# Side-chain swaps in a minibinder against a DUF3127 protein

The target is a DUF3127 domain-containing protein from Bacteroidales, and the sequence used may cover only one domain of it. Its binding site is formed by β-strands and adjoining loops, where aromatic side chains lie among charged ones.

Target sequence: MEIKGRIIHVLPLQEGVSKAGNPWKKQEYVLETEEQYPRKVCFNLFGDKVDQYPAAIGDDVTVSFDLESREFNGRWYTDVRAWKIEKSAPAAQAVPDMPPMPNDIPPFPPAPAAPDLAPSSTDDLPF

Starting binder, 63 residues in three helices: GDEEFEEAFERIGRKAGENEEAFRLAASFYIPWRDMSPKEREEFRDILESVEEKVEKMVRQEQ

Here is the predicted structure of the unmutated complex.
Amino acid sequence: MEIKGRIIHVLPLQEGVSKAGNPWKKQEYVLETEEQYPRKVCFNLFGDKVDQYPAAIGDDVTVSFDLESREFNGRWYTDVRAWKIEKSAPAAQAVPDMPPMPNDIPPFPPAPAAPDLAPSSTDDLPF
Amino acid sequence: GDEEFEEAFERIGRKAGENEEAFRLAASFYIPWRDMSPKEREEFRDILESVEEKVEKMVRQEQ
């Protein structure tokens, strides 16, 4: 399933490291749709997907996700688990000075991440 | 086996109680664990202990 909208919240990252040194993480986001009556959807990325698909407030995205519910401890919980986030071009006349696209990363690196991954060349400037 | 994980999740769910953030965290691990391979489940035991500690901290901080 897919949904389009704008990221309006980045919830606190939930993470830990097991005694054997195995990390785990879950990042939740809230997306608002661009409808006449906007709807909000909270979804999560799990594990390696958290690092593979960074997103920031204000990003226009298409989120690919699965829905699964289970009864857990007497309550039904529905997981909205994203497995892909694609960044949309902003409204037309977006700044055209960021052309390069990585394979498995969103076309633009607009996330306000630390600028230490690729400091030059492919125009992956954090600011 | 499966009973080990079900008992651990039941315990963690009780610890989460009415704390919705802690409950959602525990449930987010509960849903996919059945689909894990045997290798993934070996690592998951240690991860689940860390998740339980996180749930406990979340509940304690809300109090």

All structures and effects described here come from calculation, and none from experiment. Each round applies swaps to the template, meaning the best binder so far, and is compared with it. Residues belong to the binder unless assigned to the target.

## Helix 2 and its flanking helices

Round 1 introduces L25T/A27I/R34S, and predicted affinity decreases sharply. In the template, L25 rests against target W24, A27 against target F72 and Y77, and R34 against target R70. The variant cannot be placed reliably, so its contacts are unknown. Crowding at 27 or lost hydrophobic surface at 25 could be responsible.

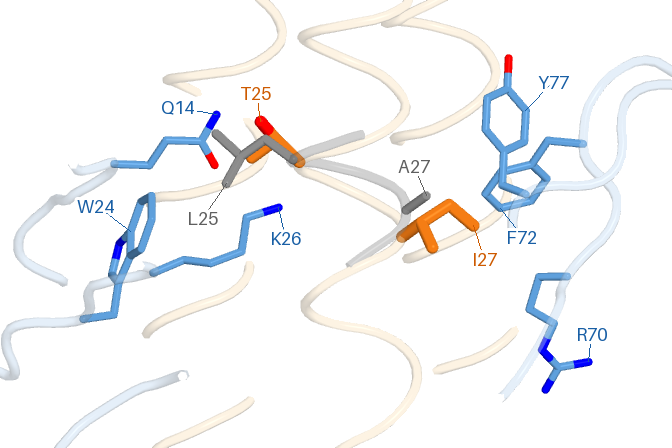
A27I and L25T near target W24, F72 and Y77, with old side chains gray, new ones orange and target residues blue. Throughout, dashed lines are the polar contacts of just the one model drawn; the text counts only contacts that most of the models share.

In round 2, K54Y is predicted to be advantageous and enters the template. The helix 3 lysine touches only target W24, whereas tyrosine also reaches target Q14 and E15. Its broad ring probably covers this strand surface better than a flexible chain can. D46 also gains contact with target A20.

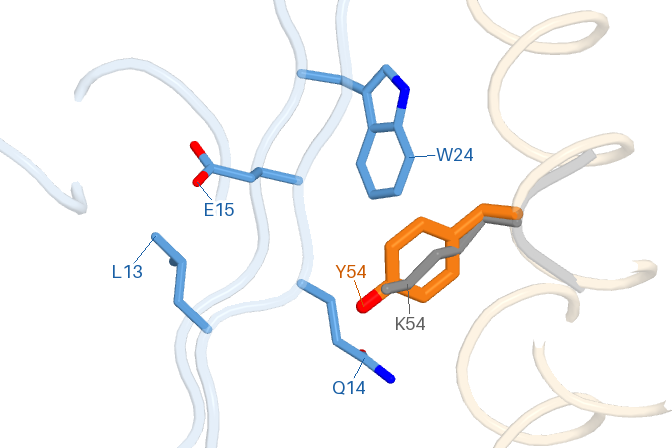
K54Y with target L13, Q14, E15 and W24.

With E10R/P32M in round 3, predicted affinity increases, and both swaps are kept. Position 10 in helix 1 goes from grazing target N73 to forming a backbone hydrogen bond with it. P32 hardly reaches target R81, while M32 lies against both that residue and target F46. Methionine may supply hydrophobic reach and relieve a proline's strain on helix 2, though neither swap is tested alone.

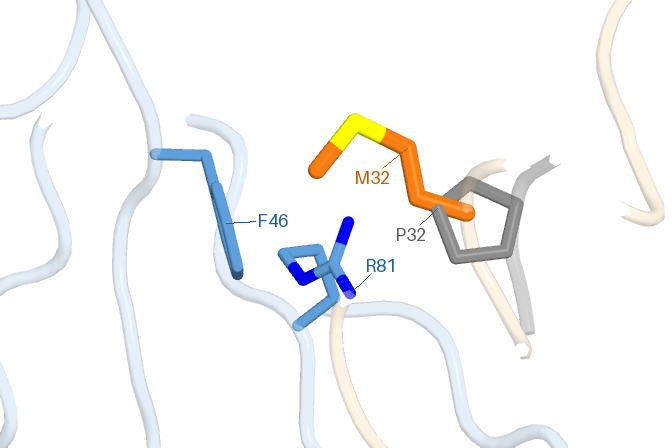
P32M with target F46 and R81.

The round 4 combination, L25D/A26F/A27I, is predicted to be severely damaging and is discarded. No dependable binding mode emerges. L25 normally nestles among target Q14, W24 and K26, where aspartate would be costly to bury. Both alanines face target F72, perhaps too closely to admit larger side chains. A27I recurs from round 1, but again in company.

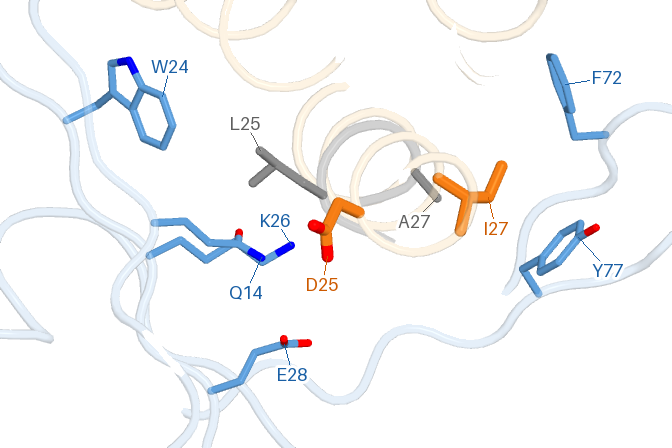
L25D and A27I near target Q14, W24, K26, F72 and Y77.

Round 5 brings E21R/K57R, for which predicted affinity increases, making this the new template. E21, in helix 2, only brushes target Q14. R21 lies along target P12 and Q14, forms hydrogen bonds involving backbone atoms with both, and makes a salt bridge to target E28. Position 57 has no lasting target contact either way, so the longer, positive side chain at 21 is the likelier contributor.

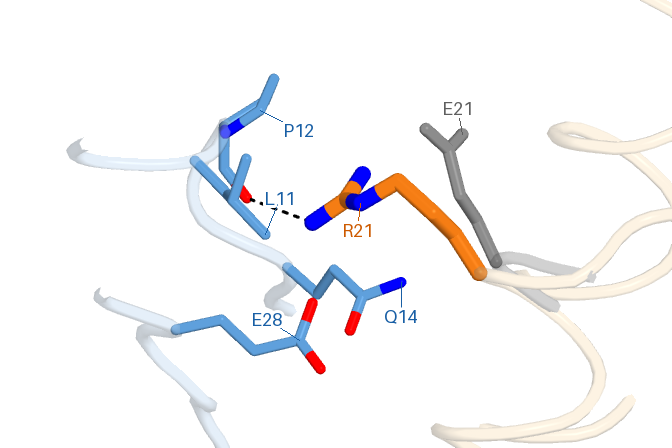
E21R with target L11, P12, Q14 and E28.

For R24E/Y54F in round 6, predicted affinity decreases steeply, and the template stands. F54 keeps the tyrosine's contacts with target Q14, E15 and W24. E24 still touches target Y77, but it loses the backbone hydrogen bond to target K26 and replaces the salt bridge to target E28 with a like-charge pairing. R21 loses contacts too. Charge reversal at 24 is the more plausible cause.

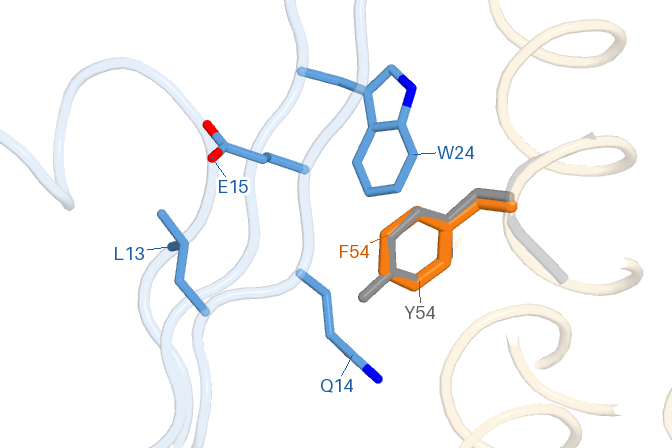
Y54F with target L13, Q14, E15 and W24.

## The aromatic patches and the loop beside helix 3

F9H/F23Q/D46W, in round 7, is predicted to be damaging and is not retained. Both phenylalanines lose their hold on target F72: H9 merely skims target R70, and Q23 shifts to target Y77. W46 leans on target K19 and A20 but lacks the aspartate's hydrogen bonds, including those to target S18 and N22. Lost aromatic packing and lost polar anchoring may both contribute.

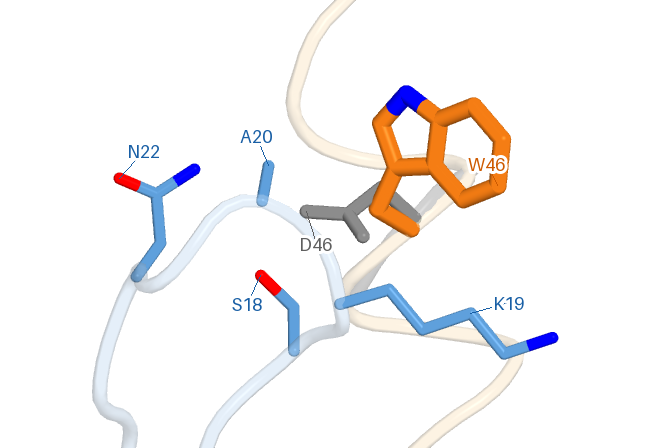
D46W with target S18, K19, A20 and N22.

Round 8 tests E7R/F29M/Q61A, which is predicted to be advantageous and becomes the template. F29 touches target W24 and F46, while M29 keeps only the latter. Positions 7 and 61 make no persistent target contact before or after. Elsewhere, I31 gains target S69, while S28 loses its hydrogen bond to target K26 and M32 its contact with target R81. These contacts do not explain the gain.

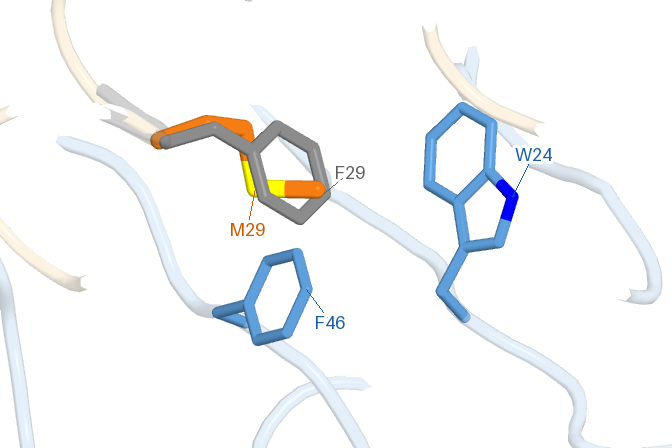
F29M with target W24 and F46.

Y30W/D46Q/V51E follows in round 9, with a large decrease in predicted affinity, and is set aside. W30 retains the tyrosine's contacts with target R70 and F72, although its bulk may account for A26 losing that same F72. Q46 gives up the hydrogen bonds to target S18 and N22. E51 puts a charge against target W24 where valine offered a nonpolar surface, a plausible penalty.

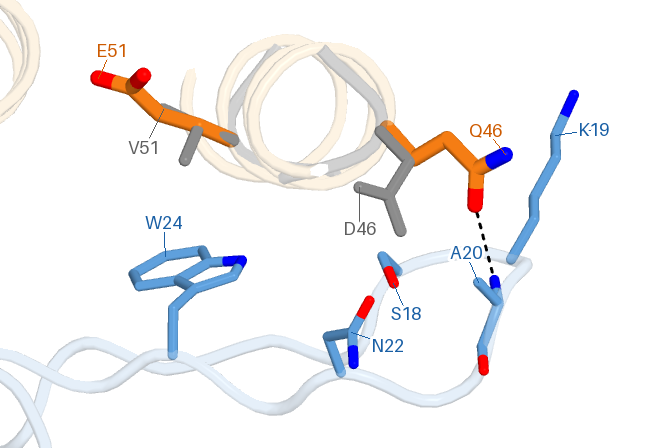
D46Q and V51E with target S18, A20, N22 and W24.

In round 10, R10E/R34L is predicted to be tolerated, without displacing the template. E10 keeps the backbone hydrogen bond to target N73, which suggests that this bond does not need arginine. L34 still rests on target R70 and removes a close pairing of positive charges, but Y30 loses contact with that target residue.

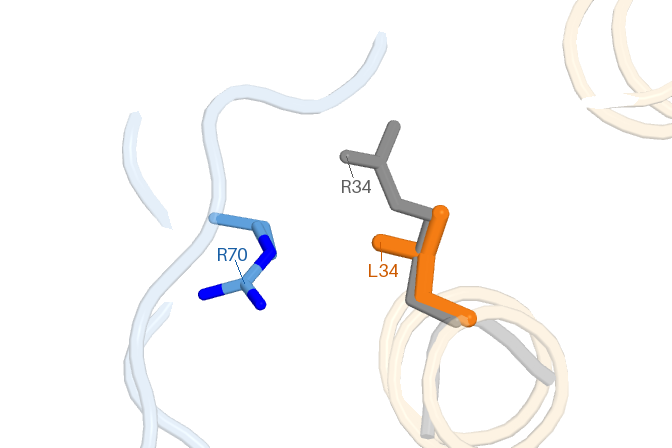
R34L with target R70.

Round 11 applies A27V/E40M/S50L, which is predicted to be highly damaging and is dropped. The resulting complex is too uncertain to describe. In the template, E40 has no regular target partner, while S50 hydrogen-bonds to target W24 and the backbone of target V17. Leucine cannot make those side-chain bonds and needs more room. A branched residue at 27 may again crowd target F72 and Y77.

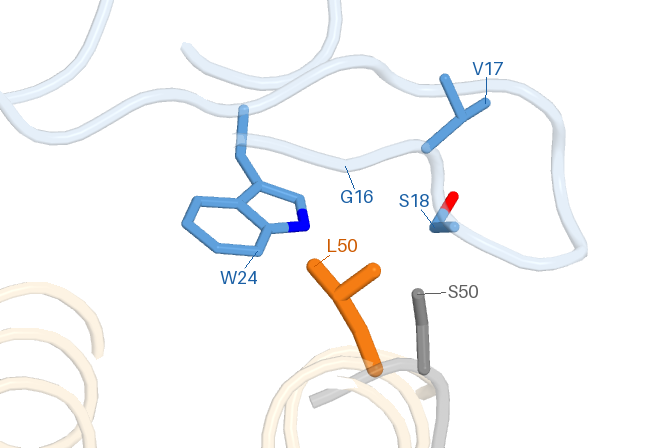
S50L with target G16, V17, S18 and W24.

## Around target R70 and F72

With E20R/R21E/Y30V in round 12, predicted affinity decreases greatly, so the template remains. R20 forfeits the salt bridge to target R75. E21 loses target P12 and the backbone hydrogen bond to target Q14. The shorter V30 reaches target R70 but no longer target F72. A new salt bridge from E6 to target R70 apparently cannot offset these losses.

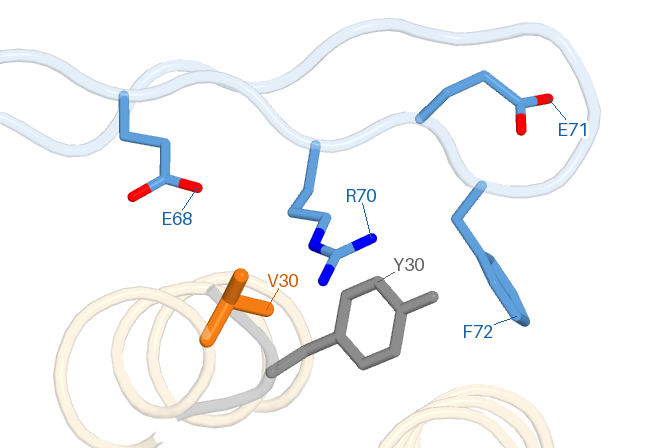
Y30V with target E68, R70, E71 and F72.

Round 13 isolates R34L, and predicted affinity is essentially unchanged. Leucine meets target R70 as arginine does, without the like charge. That repulsion therefore seems to cost little, perhaps because water screens it. The template keeps R34.

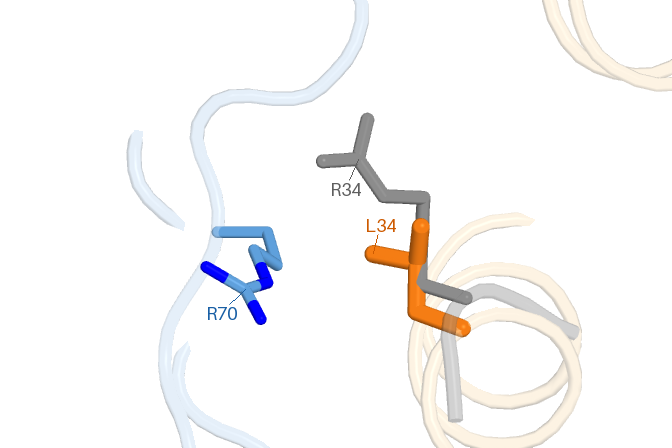
R34L beside target R70.

The round 14 pair, L25W/I31M, is predicted to be strongly damaging and is not adopted. No trustworthy arrangement is found for the complex. Tryptophan may overfill the space L25 occupies among target Q14, W24 and K26. Methionine may fit less well than the branched I31 against target E68, S69, R70 and Y77. The two effects cannot be separated.

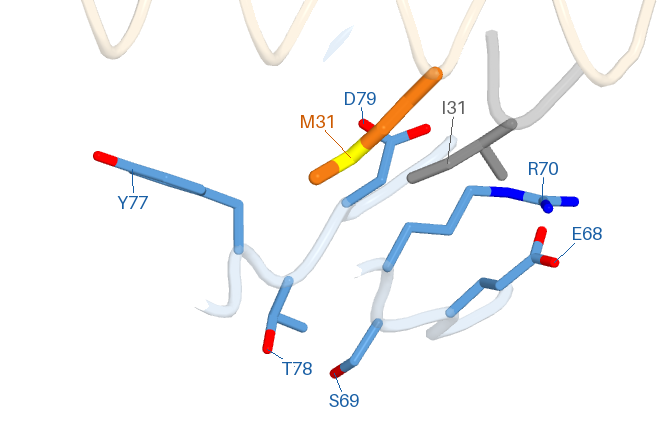
I31M with target E68, S69, R70, Y77 and D79.

## The margins of the interface

R10E/E18K, in round 15, is predicted to be tolerated and leaves the template in place. Glutamate at 10 again preserves the backbone hydrogen bond to target N73. Position 18, in the loop between helices 1 and 2, has no consistent target contact with either charge.

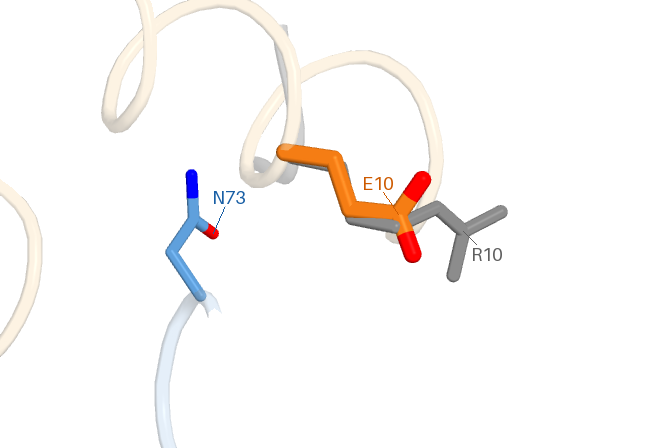
R10E with target N73.

Round 16 combines R34L/E62A, with no appreciable change in predicted affinity or any change of template. L34 once more contacts target R70, while Y30 loses it. Position 62, near the end of helix 3, engages the target as neither glutamate nor alanine.

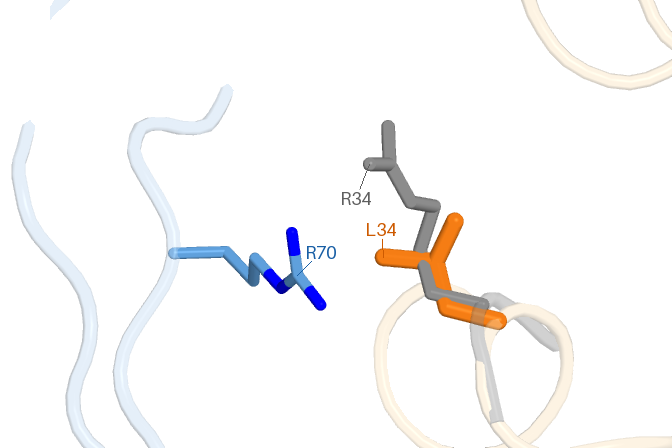
R34L next to target R70.

For F23Y/F44V/D46Q in round 17, predicted affinity stays about level, and the swaps are not carried forward. Y23 keeps target F72 and R75, adds target Y77 and hydrogen-bonds to the backbone of target F72. Q46 trades the aspartate's bonds to target S18 and N22 for a backbone bond to the serine. Position 44 stays out of steady contact. Gains and losses may cancel, but D46Q alone now seems a less likely explanation for round 9.

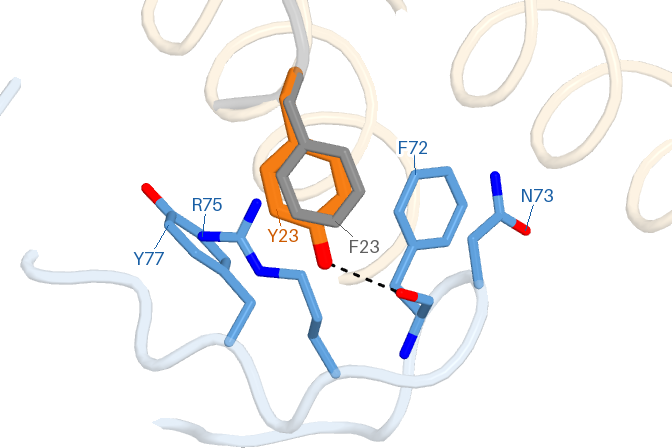
F23Y with target F72, N73, R75 and Y77.

E18K by itself, in round 18, is predicted to be neutral, and the template keeps E18. Neither side chain settles against the target. R21 regains its salt bridge to target E28, as it does in rounds 15 and 16, without evident benefit.

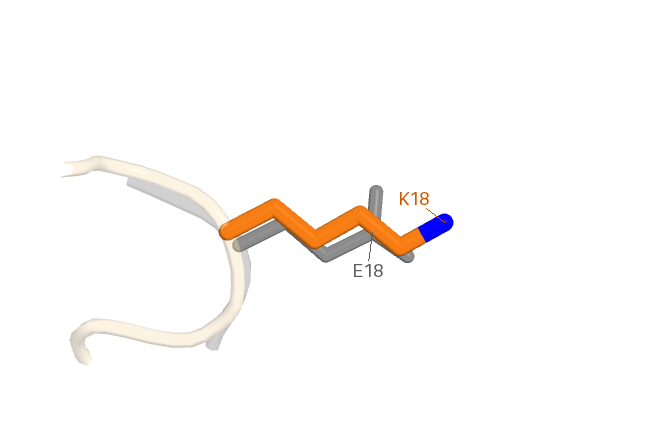
E18K, with no target residue near enough to be drawn.

In round 19, F5A is predicted to be tolerated but does not replace the template. This helix 1 position has no sustained target contact as either residue. Contacts shift elsewhere, with E49 gaining a salt bridge to target K19 and Y30 losing target R70, to little net effect.

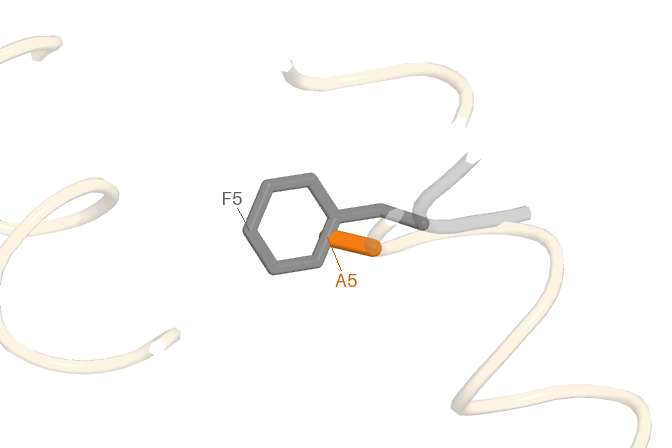
F5A, with no target residue within drawing range.

## The interface as a whole

The best design is the round 8 template, carrying E7R/E10R/E21R/F29M/P32M/K54Y/K57R/Q61A. Its predicted affinity is far higher than that of the starting binder, and its interface is modelled with confidence.

Final binder sequence: GDEEFERAFRRIGRKAGENERAFRLAASMYIMWRDMSPKEREEFRDILESVEEYVERMVRAEQ

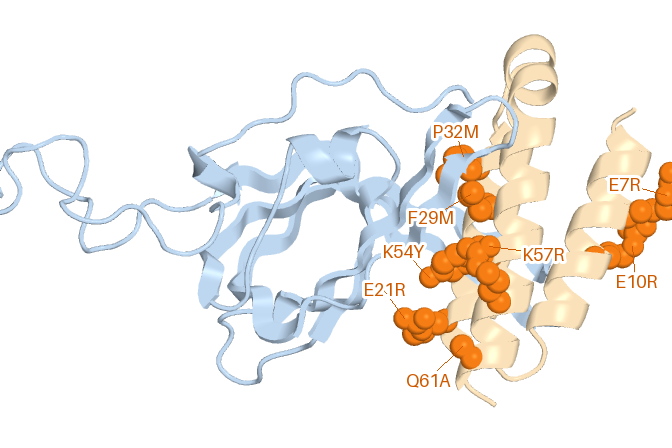
The final complex, with the target pale blue, the binder pale orange and side chains that differ from the start as orange spheres.

The predictions favor a binder that covers the target's aromatic residues closely, chiefly through helix 2. Target F72 is enclosed by aromatic side chains at 9, 23 and 30 and by alanines at 26 and 27, with I31 alongside on target Y77. Target W24 is met by nonpolar L25, I47 and V51 and by tyrosine at 54, the only advantageous swap demonstrated alone. Methionines at 29 and 32 suit target F46.

Around these patches, the predictions favor complementary polar groups: arginine at 24 for target E28, arginine at 21 along target P12 and Q14, and glutamate at 20 for target R75. Small hydrogen-bonding side chains at 28, 46 and 50 complete the interface. Positions 5, 10, 18, 34 and 62 accept the alternatives tried.

The changes to avoid are inferred from combined swaps and are individually less certain. They include enlarging A27 or S50, making L25 polar or much larger, placing a charge at 51, stripping aromatic cover from target F72, and reversing the charges at 20, 21 or 24.